Replacements in a minibinder against a VOC domain-containing protein

The target was a VOC domain-containing protein.

Target sequence: MDVEFQPGRNIAMKIPPHEHQNTVRFYRDVLRFTEMPATGGDDTPRFEFGDKVLWLDKVPGLSQAEIWLEVITNDIGEAAEYLKEQDCHRRDEIEPLPEGLKAFWISSPSNIIHLVASSDDT

Starting minibinder: GKLTYKETIVMAFRVLQAEFDGKKAVIVYNQDSKRVRIAVKDDAGEYRDVLKESAREIVRLARAAFEEVFGIELPPQ

Predicted complex (target, then binder):
Amino acid sequence: MDVEFQPGRNIAMKIPPHEHQNTVRFYRDVLRFTEMPATGGDDTPRFEFGDKVLWLDKVPGLSQAEIWLEVITNDIGEAAEYLKEQDCHRRDEIEPLPEGLKAFWISSPSNIIHLVASSDDT
Amino acid sequence: GKLTYKETIVMAFRVLQAEFDGKKAVIVYNQDSKRVRIAVKDDAGEYRDVLKESAREIVRLARAAFEEVFGIELPPQ
Repeated sequence: MDVEFQPGRNIAMKIPPHEHQNTVRFYRDVLRFTEMPATGGDDTPRFEFGDKVLWLDKVPGLSQAEIWLEVITNDIGEAAEYLKEQDCHRRDEIEPLPEGLKAFWISSPSNIIHLVASSDDT
Repeated sequence: GKLTYKETIVMAFRVLQAEFDGKKAVIVYNQDSKRVRIAVKDDAGEYRDVLKESAREIVRLARAAFEEVFGIELPPQ
């Protein structure tokens, strides 16, 4: 089976706590993007962003905001193997993933974090 | 046995790791697609999928089974 990659729908903006409220107001009140309803137990603000979902994550310890992206693959094991062969840097230490989630973190060559996740969970 | 559990949120995923009587399971809920995967850890230490379905269908099936098996009509949601 050939491993395949597709863009995921989710964009996570990781935002320092002192900038978070103003960033939410920017998308909600200045740009007036459509804010998606909260899901029970998760009140992270999220906005429609074209065909993507933009999550505004408050992350203690950050000095500057970051954009983390999502990639969907048809085979998580083959994806990990393939990306390793391509000298892609695994970054699972950046945010520990729960056992049983079919996913892993990578850095692009420009050091942008991407979650690689199985289509089984999409 | 004693049920313990932990929830982790990763982008759109809400992941519930559960343990009961030494048995481990995971529920992966995608808040965007509303799909659910349930997997259990087998004796070899590998997670094996036991269910992949939309959250709506899981609720529908659970309600139907409860009503059919126990003969009790559940309140509307």

All structures and effects on binding described here were computed by a prediction model, not measured in a laboratory.

The first step put arginine in place of the binder's Val15, and predicted affinity decreased. On the second strand, the valine had rested against Pro98 and Leu101 of a target loop. Arginine kept Pro98 and hydrogen-bonded to the backbone of the target's Glu99, but gave up Leu101, suggesting that compact nonpolar packing was worth more here. The starting design remained the reference, the best design so far.

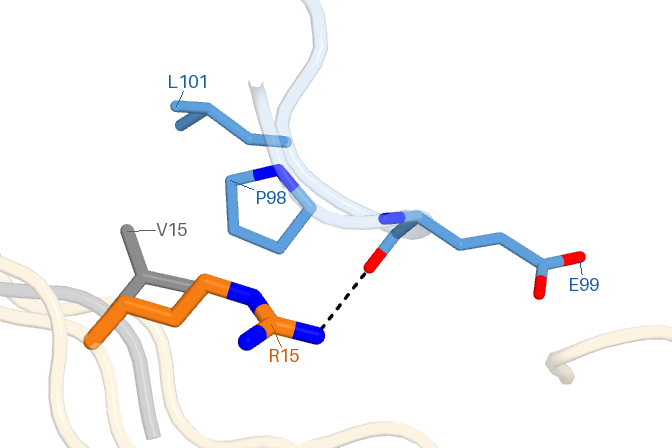
Arginine in place of Val15 near the target's Pro98, Glu99 and Leu101, with the old side chain gray, the new one orange and target residues blue. Here and below, any dashes link polar atoms that lie close in one sampled model; the discussion ignores those that don't recur across predictions.

With leucine in place of Ala12 and serine in place of Arg35 in the binder, computed binding went down sharply. Ala12 had sat in a loop against the target's Trp55, while Arg35, on the fourth strand, only grazed the target's Thr122. The variant could not be placed reliably on the target. Leucine may have been too bulky, but the two replacements were not separated.

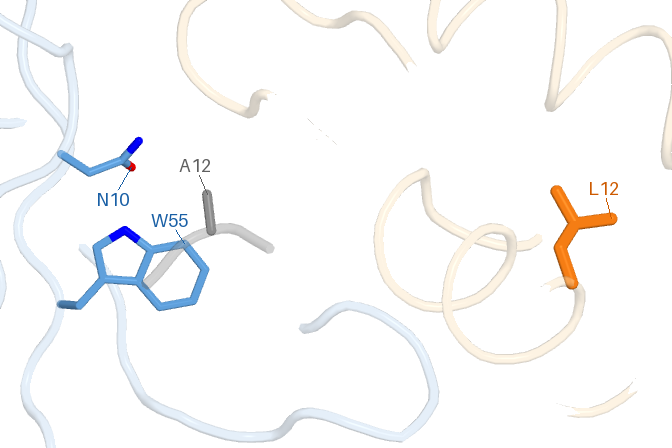
Leucine in place of Ala12, laid onto the reference's pose, with the target's Asn10 and Trp55.

Serine in place of the binder's Ala12 was predicted to be harmless. It exchanged packing on the target's Trp55 for a hydrogen bond to Asn10, apparently an even trade for a small side chain. The reference kept alanine.

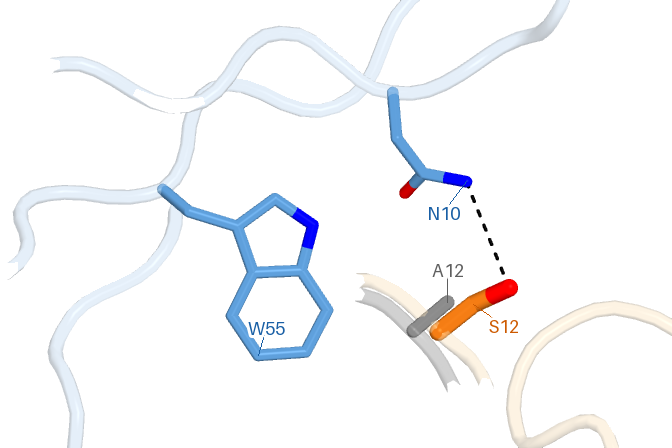
Serine in place of Ala12, beside the target's Asn10 and Trp55.

Proline in place of Lys34, on the binder's fourth strand, left predicted binding essentially unchanged. The lysine had been near the target's similarly charged Arg46, and proline made no lasting contact. Relieving that possible repulsion brought no evident benefit, and lysine stayed.

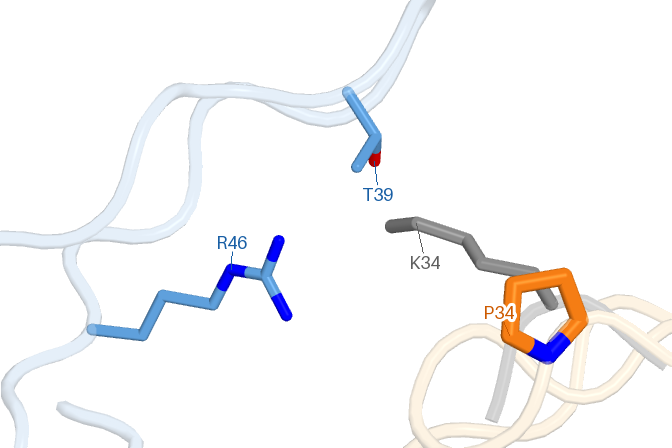
Proline in place of Lys34, with the target's Thr39 and Arg46.

Predicted affinity increased with asparagine in place of the binder's Asp32. This loop aspartate had packed against the target's Arg9 and formed a salt bridge with it; asparagine instead hydrogen-bonded to Asn10 and Arg46. A neutral amide can both donate and accept hydrogen bonds, which may have suited this polar patch better than a charge. This design became the reference.

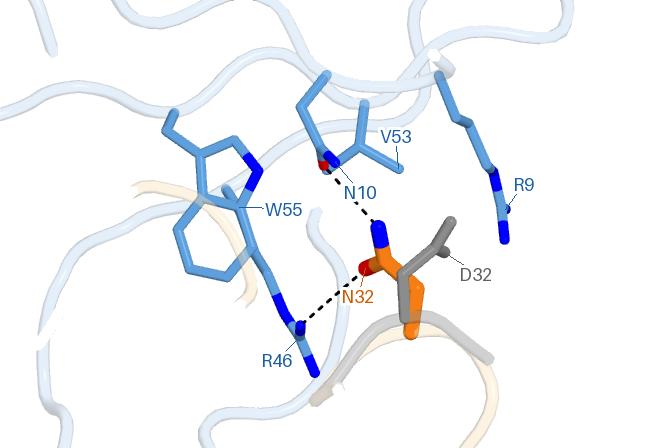
Asparagine in place of Asp32, among the target's Arg9, Asn10, Arg46, Val53 and Trp55.

The next step put valine in place of Ala12 and lysine in place of Val28 in the binder, and predicted binding was greatly reduced. No dependable arrangement of the complex emerged. Ala12 had only brushed the target's Asn10 and Trp55, whereas Val28, on the third strand, had packed against Leu101 and Asp121. A long, charged side chain could have disrupted that packing, or valine could have crowded the loop. Neither was kept.

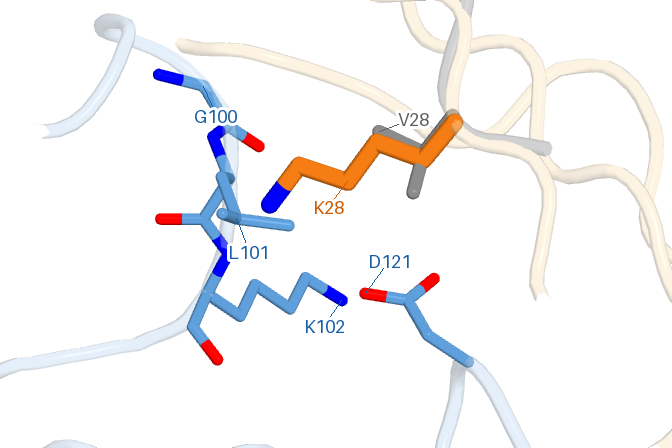
Lysine in place of Val28, laid onto the reference's pose, with the target's Gly100, Leu101, Lys102 and Asp121.

Isoleucine in place of Thr8 and methionine in place of Ile9, both on the binder's first strand, were together predicted to be harmful. The new residues met the same target partners as the old, Pro98 and Asp42 respectively, and the binder's Gln17 gained a hydrogen bond to the target's Glu99 backbone. These contacts did not explain the decline.

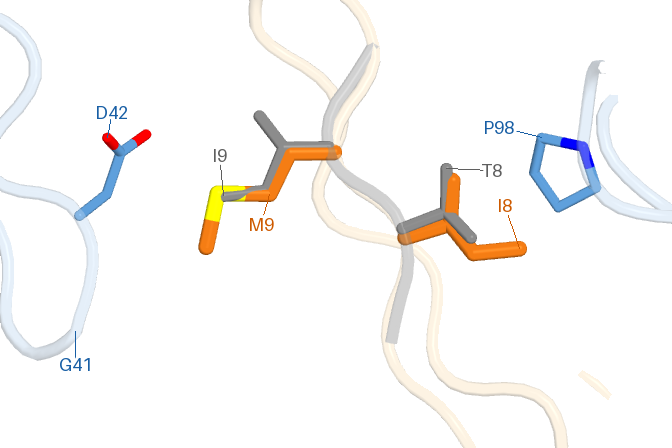
Isoleucine in place of Thr8 and methionine in place of Ile9, with the target's Gly41, Asp42 and Pro98.

Computed binding went up with proline in place of Ala12 and leucine in place of Ala25 in the binder. Proline settled against the target's Asn10, which alanine had only skimmed, and may have stiffened the loop. Position 25, on the third strand, stayed clear of the target. Meanwhile the binder's Arg14 left the target's Gly40 and Gly41 for a salt bridge with Asp42. Neither replacement could be credited alone, and both entered the reference.

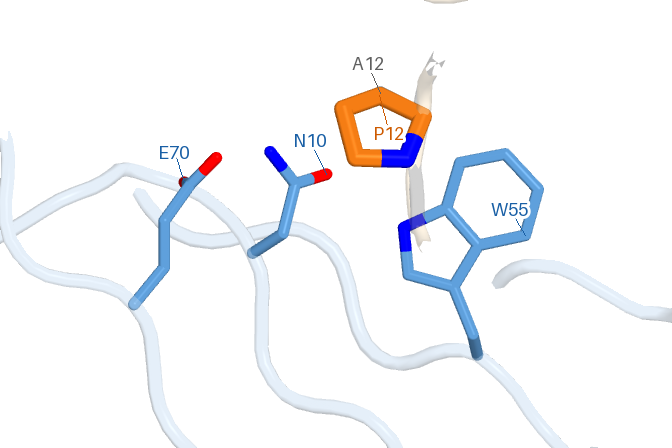
Proline in place of Ala12, with the target's Asn10, Trp55 and Glu70.

Tryptophan in place of Phe70, in the binder's helix, made no appreciable difference to predicted affinity. A backbone-to-backbone hydrogen bond shifted from the target's Gly41 to Gly40, and the larger ring lay against Gly41. Such a bond needs no particular side chain, which may explain the tolerance. Phenylalanine was retained.

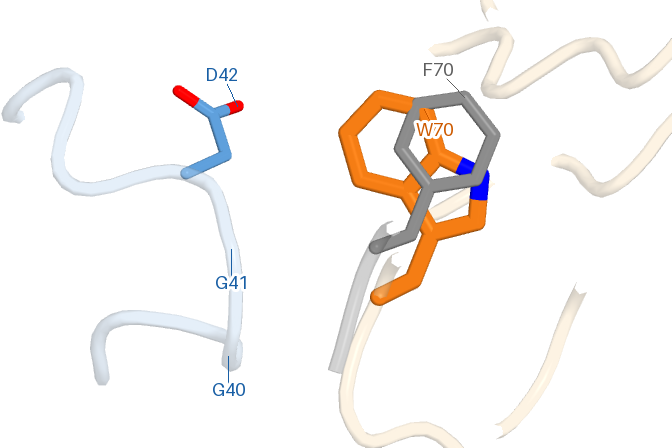
Tryptophan in place of Phe70, near the target's Gly40, Gly41 and Asp42.

Glycine in place of the binder's Arg37 reduced predicted binding. From the fourth strand, arginine had hydrogen-bonded to the target's Gly100 backbone, packed against Lys102 and Asp121, and formed a salt bridge with Asp121. Glycine lost all of this and may also have loosened the strand. Arginine therefore seemed worth having despite the like charge of Lys102.

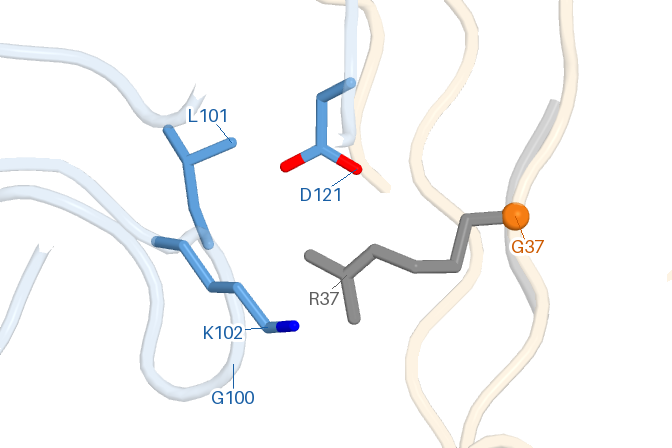
Glycine in place of Arg37, with the target's Gly100, Leu101, Lys102 and Asp121.

One step combined arginine in place of Lys34, glycine in place of Arg37 and leucine in place of Tyr47 in the binder. Predicted affinity decreased steeply, and the variant's position on the target was uncertain. Lys34 had hardly reached the target's Thr39, but Tyr47, on the fifth strand, had covered Glu99 and Gly100. Removing both that ring and Arg37 plausibly weakened the hold on this loop, although the added harm could not be assigned to one replacement.

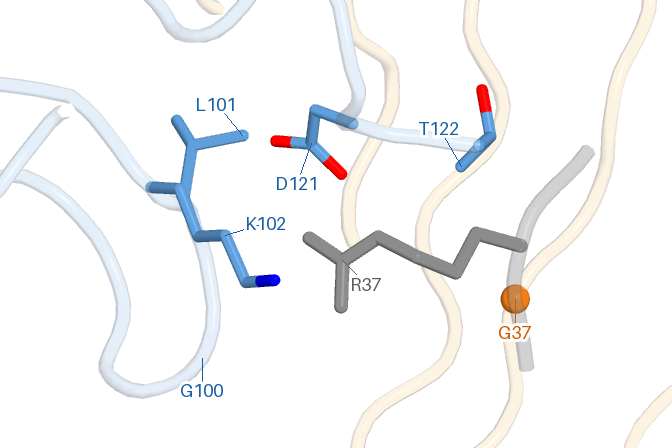
Glycine in place of Arg37, with the target's Gly100, Leu101, Lys102, Asp121 and Thr122.

Lysine in place of Leu61 and tryptophan in place of Phe70, both in the binder's helix, left computed binding about level. Position 61 had no regular target partner with either side chain. Tryptophan only grazed the target's Gly40 and Gly41, without the former backbone hydrogen bond, so that bond appeared dispensable. The reference stood.

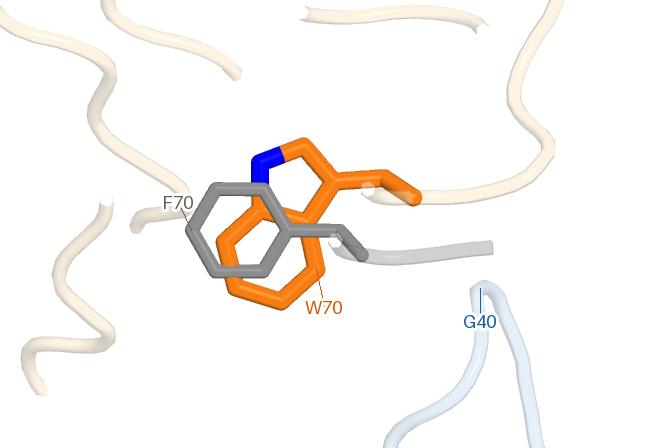
Tryptophan in place of Phe70, beside the target's Gly40.

Pairing tryptophan in place of Phe70 with lysine in place of the binder's Glu73 was also predicted to be harmless. The ring again just skimmed the target's Gly40 and Gly41, and loop position 73 engaged the target with neither charge. This edge of the binder seemed to matter little, and the pair was not adopted.

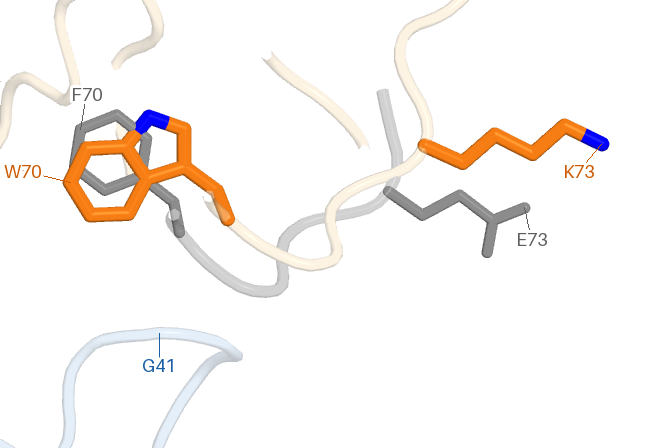
Tryptophan in place of Phe70 and lysine in place of Glu73, with the target's Gly41.

Computed binding went down with glutamine in place of Asn30 on the binder's third strand. Asparagine had hydrogen-bonded to the backbone of the target's Asp121, whereas glutamine merely leaned on Asp121 and Thr122. The binder's Val10 and Val15 also lost their respective contacts with the target's Leu115 and Leu101. The extra methylene probably carried the amide past its partner.

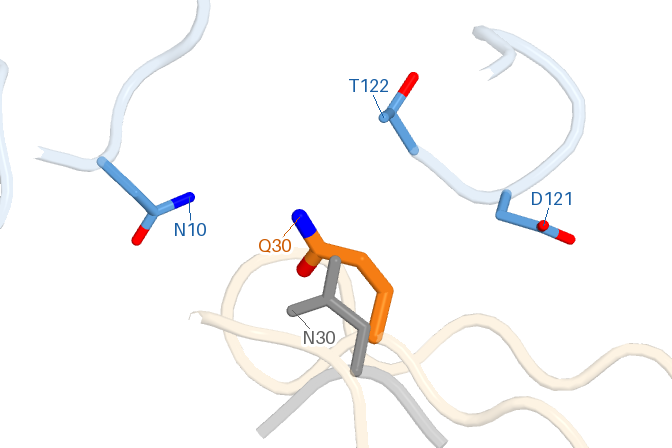
Glutamine in place of Asn30, with the target's Asn10, Asp121 and Thr122.

Glutamate in place of Arg14, on the binder's second strand, was predicted to be harmful. The salt bridge with the target's Asp42 gave way to a hydrogen bond with the Gly41 backbone, and the binder's Met11 moved from the target's Trp68, Glu70 and Leu115 toward Thr44. Bringing a negative charge near Asp42 was a likely cause of the loss.

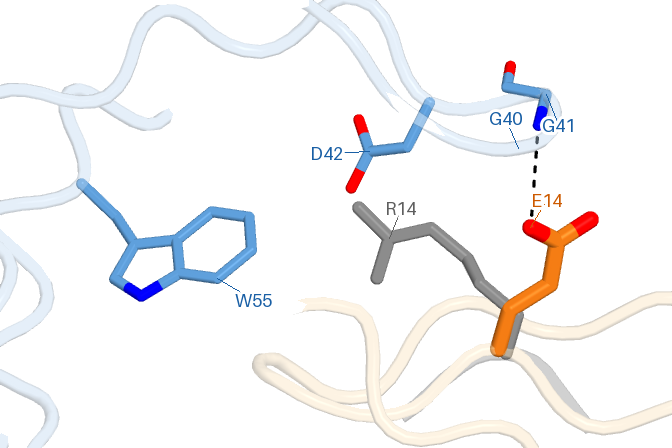
Glutamate in place of Arg14, near the target's Gly40, Gly41, Asp42 and Trp55.

With isoleucine in place of Val10 and aspartate in place of Asn32 in the binder, predicted affinity decreased. On the first strand, isoleucine kept valine's packing against the target's Leu97, Leu101, Trp105 and Leu115, and added Glu95 and Pro98. Aspartate regained the Arg9 salt bridge and still bonded to Asn10, but not to Arg46. The result fitted the earlier preference for asparagine, leaving isoleucine's own effect unknown.

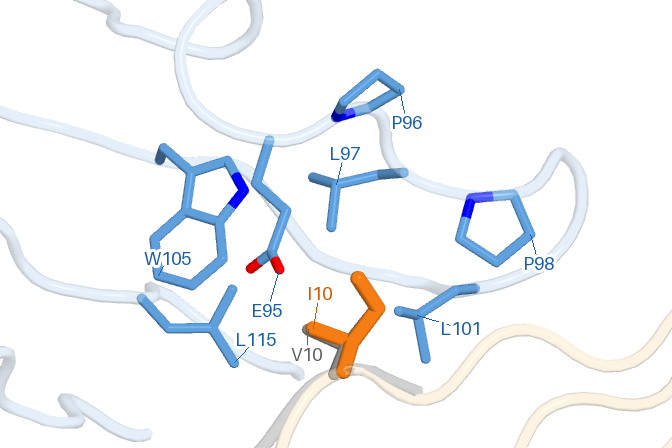
Isoleucine in place of Val10, among the target's Glu95, Pro96, Leu97, Pro98, Leu101, Trp105 and Leu115.

Predicted binding was reduced when the binder took arginine in place of Lys2, leucine in place of Phe13 and asparagine in place of Gln17. Position 2 stayed out of the interface. On the second strand, Phe13 had spanned the target's Leu101, Leu115, Ala117 and Asp121, but leucine reached only Leu101. Asn17 traded packing on Pro98 for a hydrogen bond to the Glu99 backbone. Losing the ring was a plausible cause, though it was not tested alone.

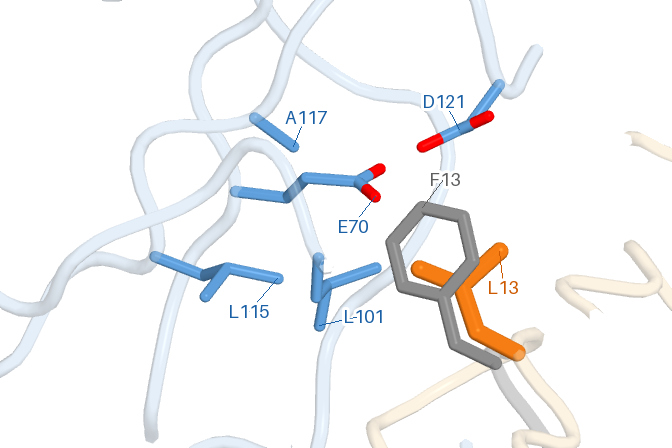
Leucine in place of Phe13, with the target's Glu70, Leu101, Leu115, Ala117 and Asp121.

Leucine in place of Val10 with tyrosine in place of Phe13 in the binder also lowered computed binding. Leucine held the target's Leu97 and Trp105 but lost Leu101 and Leu115, while tyrosine held Leu101 and Asp121 but lost Leu115 and Ala117. Both being larger, and tyrosine more polar, they may have fitted this hydrophobic patch less well.

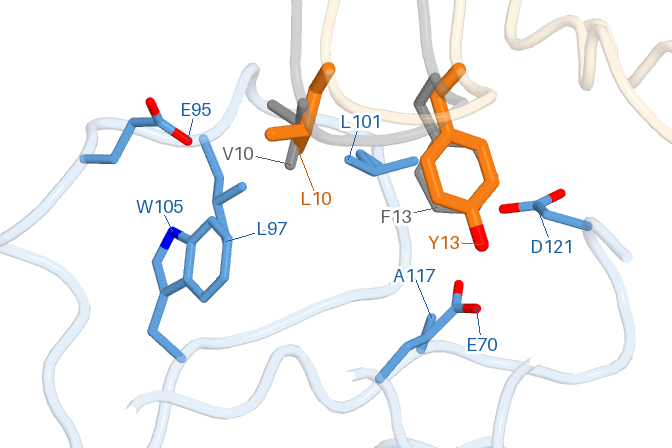
Leucine in place of Val10 and tyrosine in place of Phe13, with the target's Glu70, Glu95, Leu97, Leu101, Trp105, Ala117 and Asp121.

Another step put leucine in place of Arg14, tyrosine in place of Phe20 and alanine in place of Val36 in the binder, and predicted binding was improved. Leucine gave up the salt bridge and only brushed the target's Thr39 and Asp42, while strand positions 20 and 36 stayed off the target. The binder's Val10 exchanged the target's Leu115 for Pro98, and its Met11 left Trp68 and Glu70 for Trp55. Similar shifts had occurred in weaker variants, so the contacts did not explain the gain. All three replacements joined the reference.

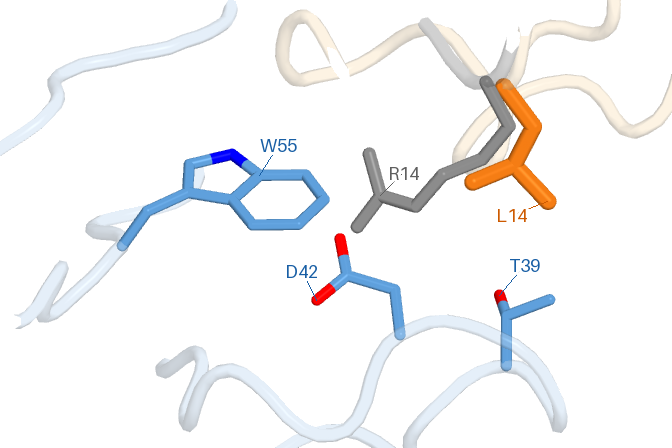
Leucine in place of Arg14, with the target's Thr39, Asp42 and Trp55.

That design, carrying Pro12, Leu14, Tyr20, Leu25, Asn32 and Ala36, was the best overall. Its predicted binding was far better than the starting design's, and its interface was modelled with confidence.

Final minibinder: GKLTYKETIVMPFLVLQAEYDGKKLVIVYNQNSKRARIAVKDDAGEYRDVLKESAREIVRLARAAFEEVFGIELPPQ

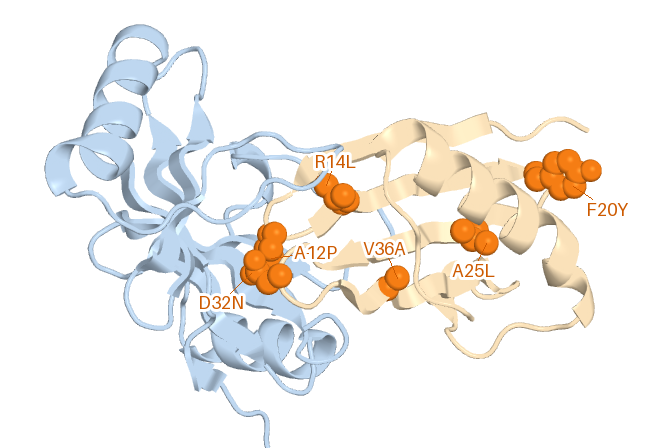
The final complex, with the target pale blue, the binder pale orange and side chains that differ from the start as orange spheres.

The predictions favored nonpolar cover for the target's Leu97, Pro98, Leu101 and Ala117, supplied by the binder's Val10, Phe13, Val15 and Val28, with Tyr47 over the target's Glu99 and Gly100. The target's Asp121 was best served by the binder's Arg37 for its charge and the short Asn30 for its backbone. Near the target's Asn10 and Trp55, the preferred binder residues were a neutral asparagine at position 32 and a compact residue at 12, with proline in the best design.

On the binder, the predictions argued against arginine at 15, glutamine at 30, glycine at 37 and acidic residues at 14 or 32, although the salt bridge from 14 proved dispensable. Branched residues at 12, lysine at 28, and replacements at 8, 9, 10, 13 or 47 fared poorly too, but only as parts of combinations. Enlarging the ring at 70 offered no predicted gain.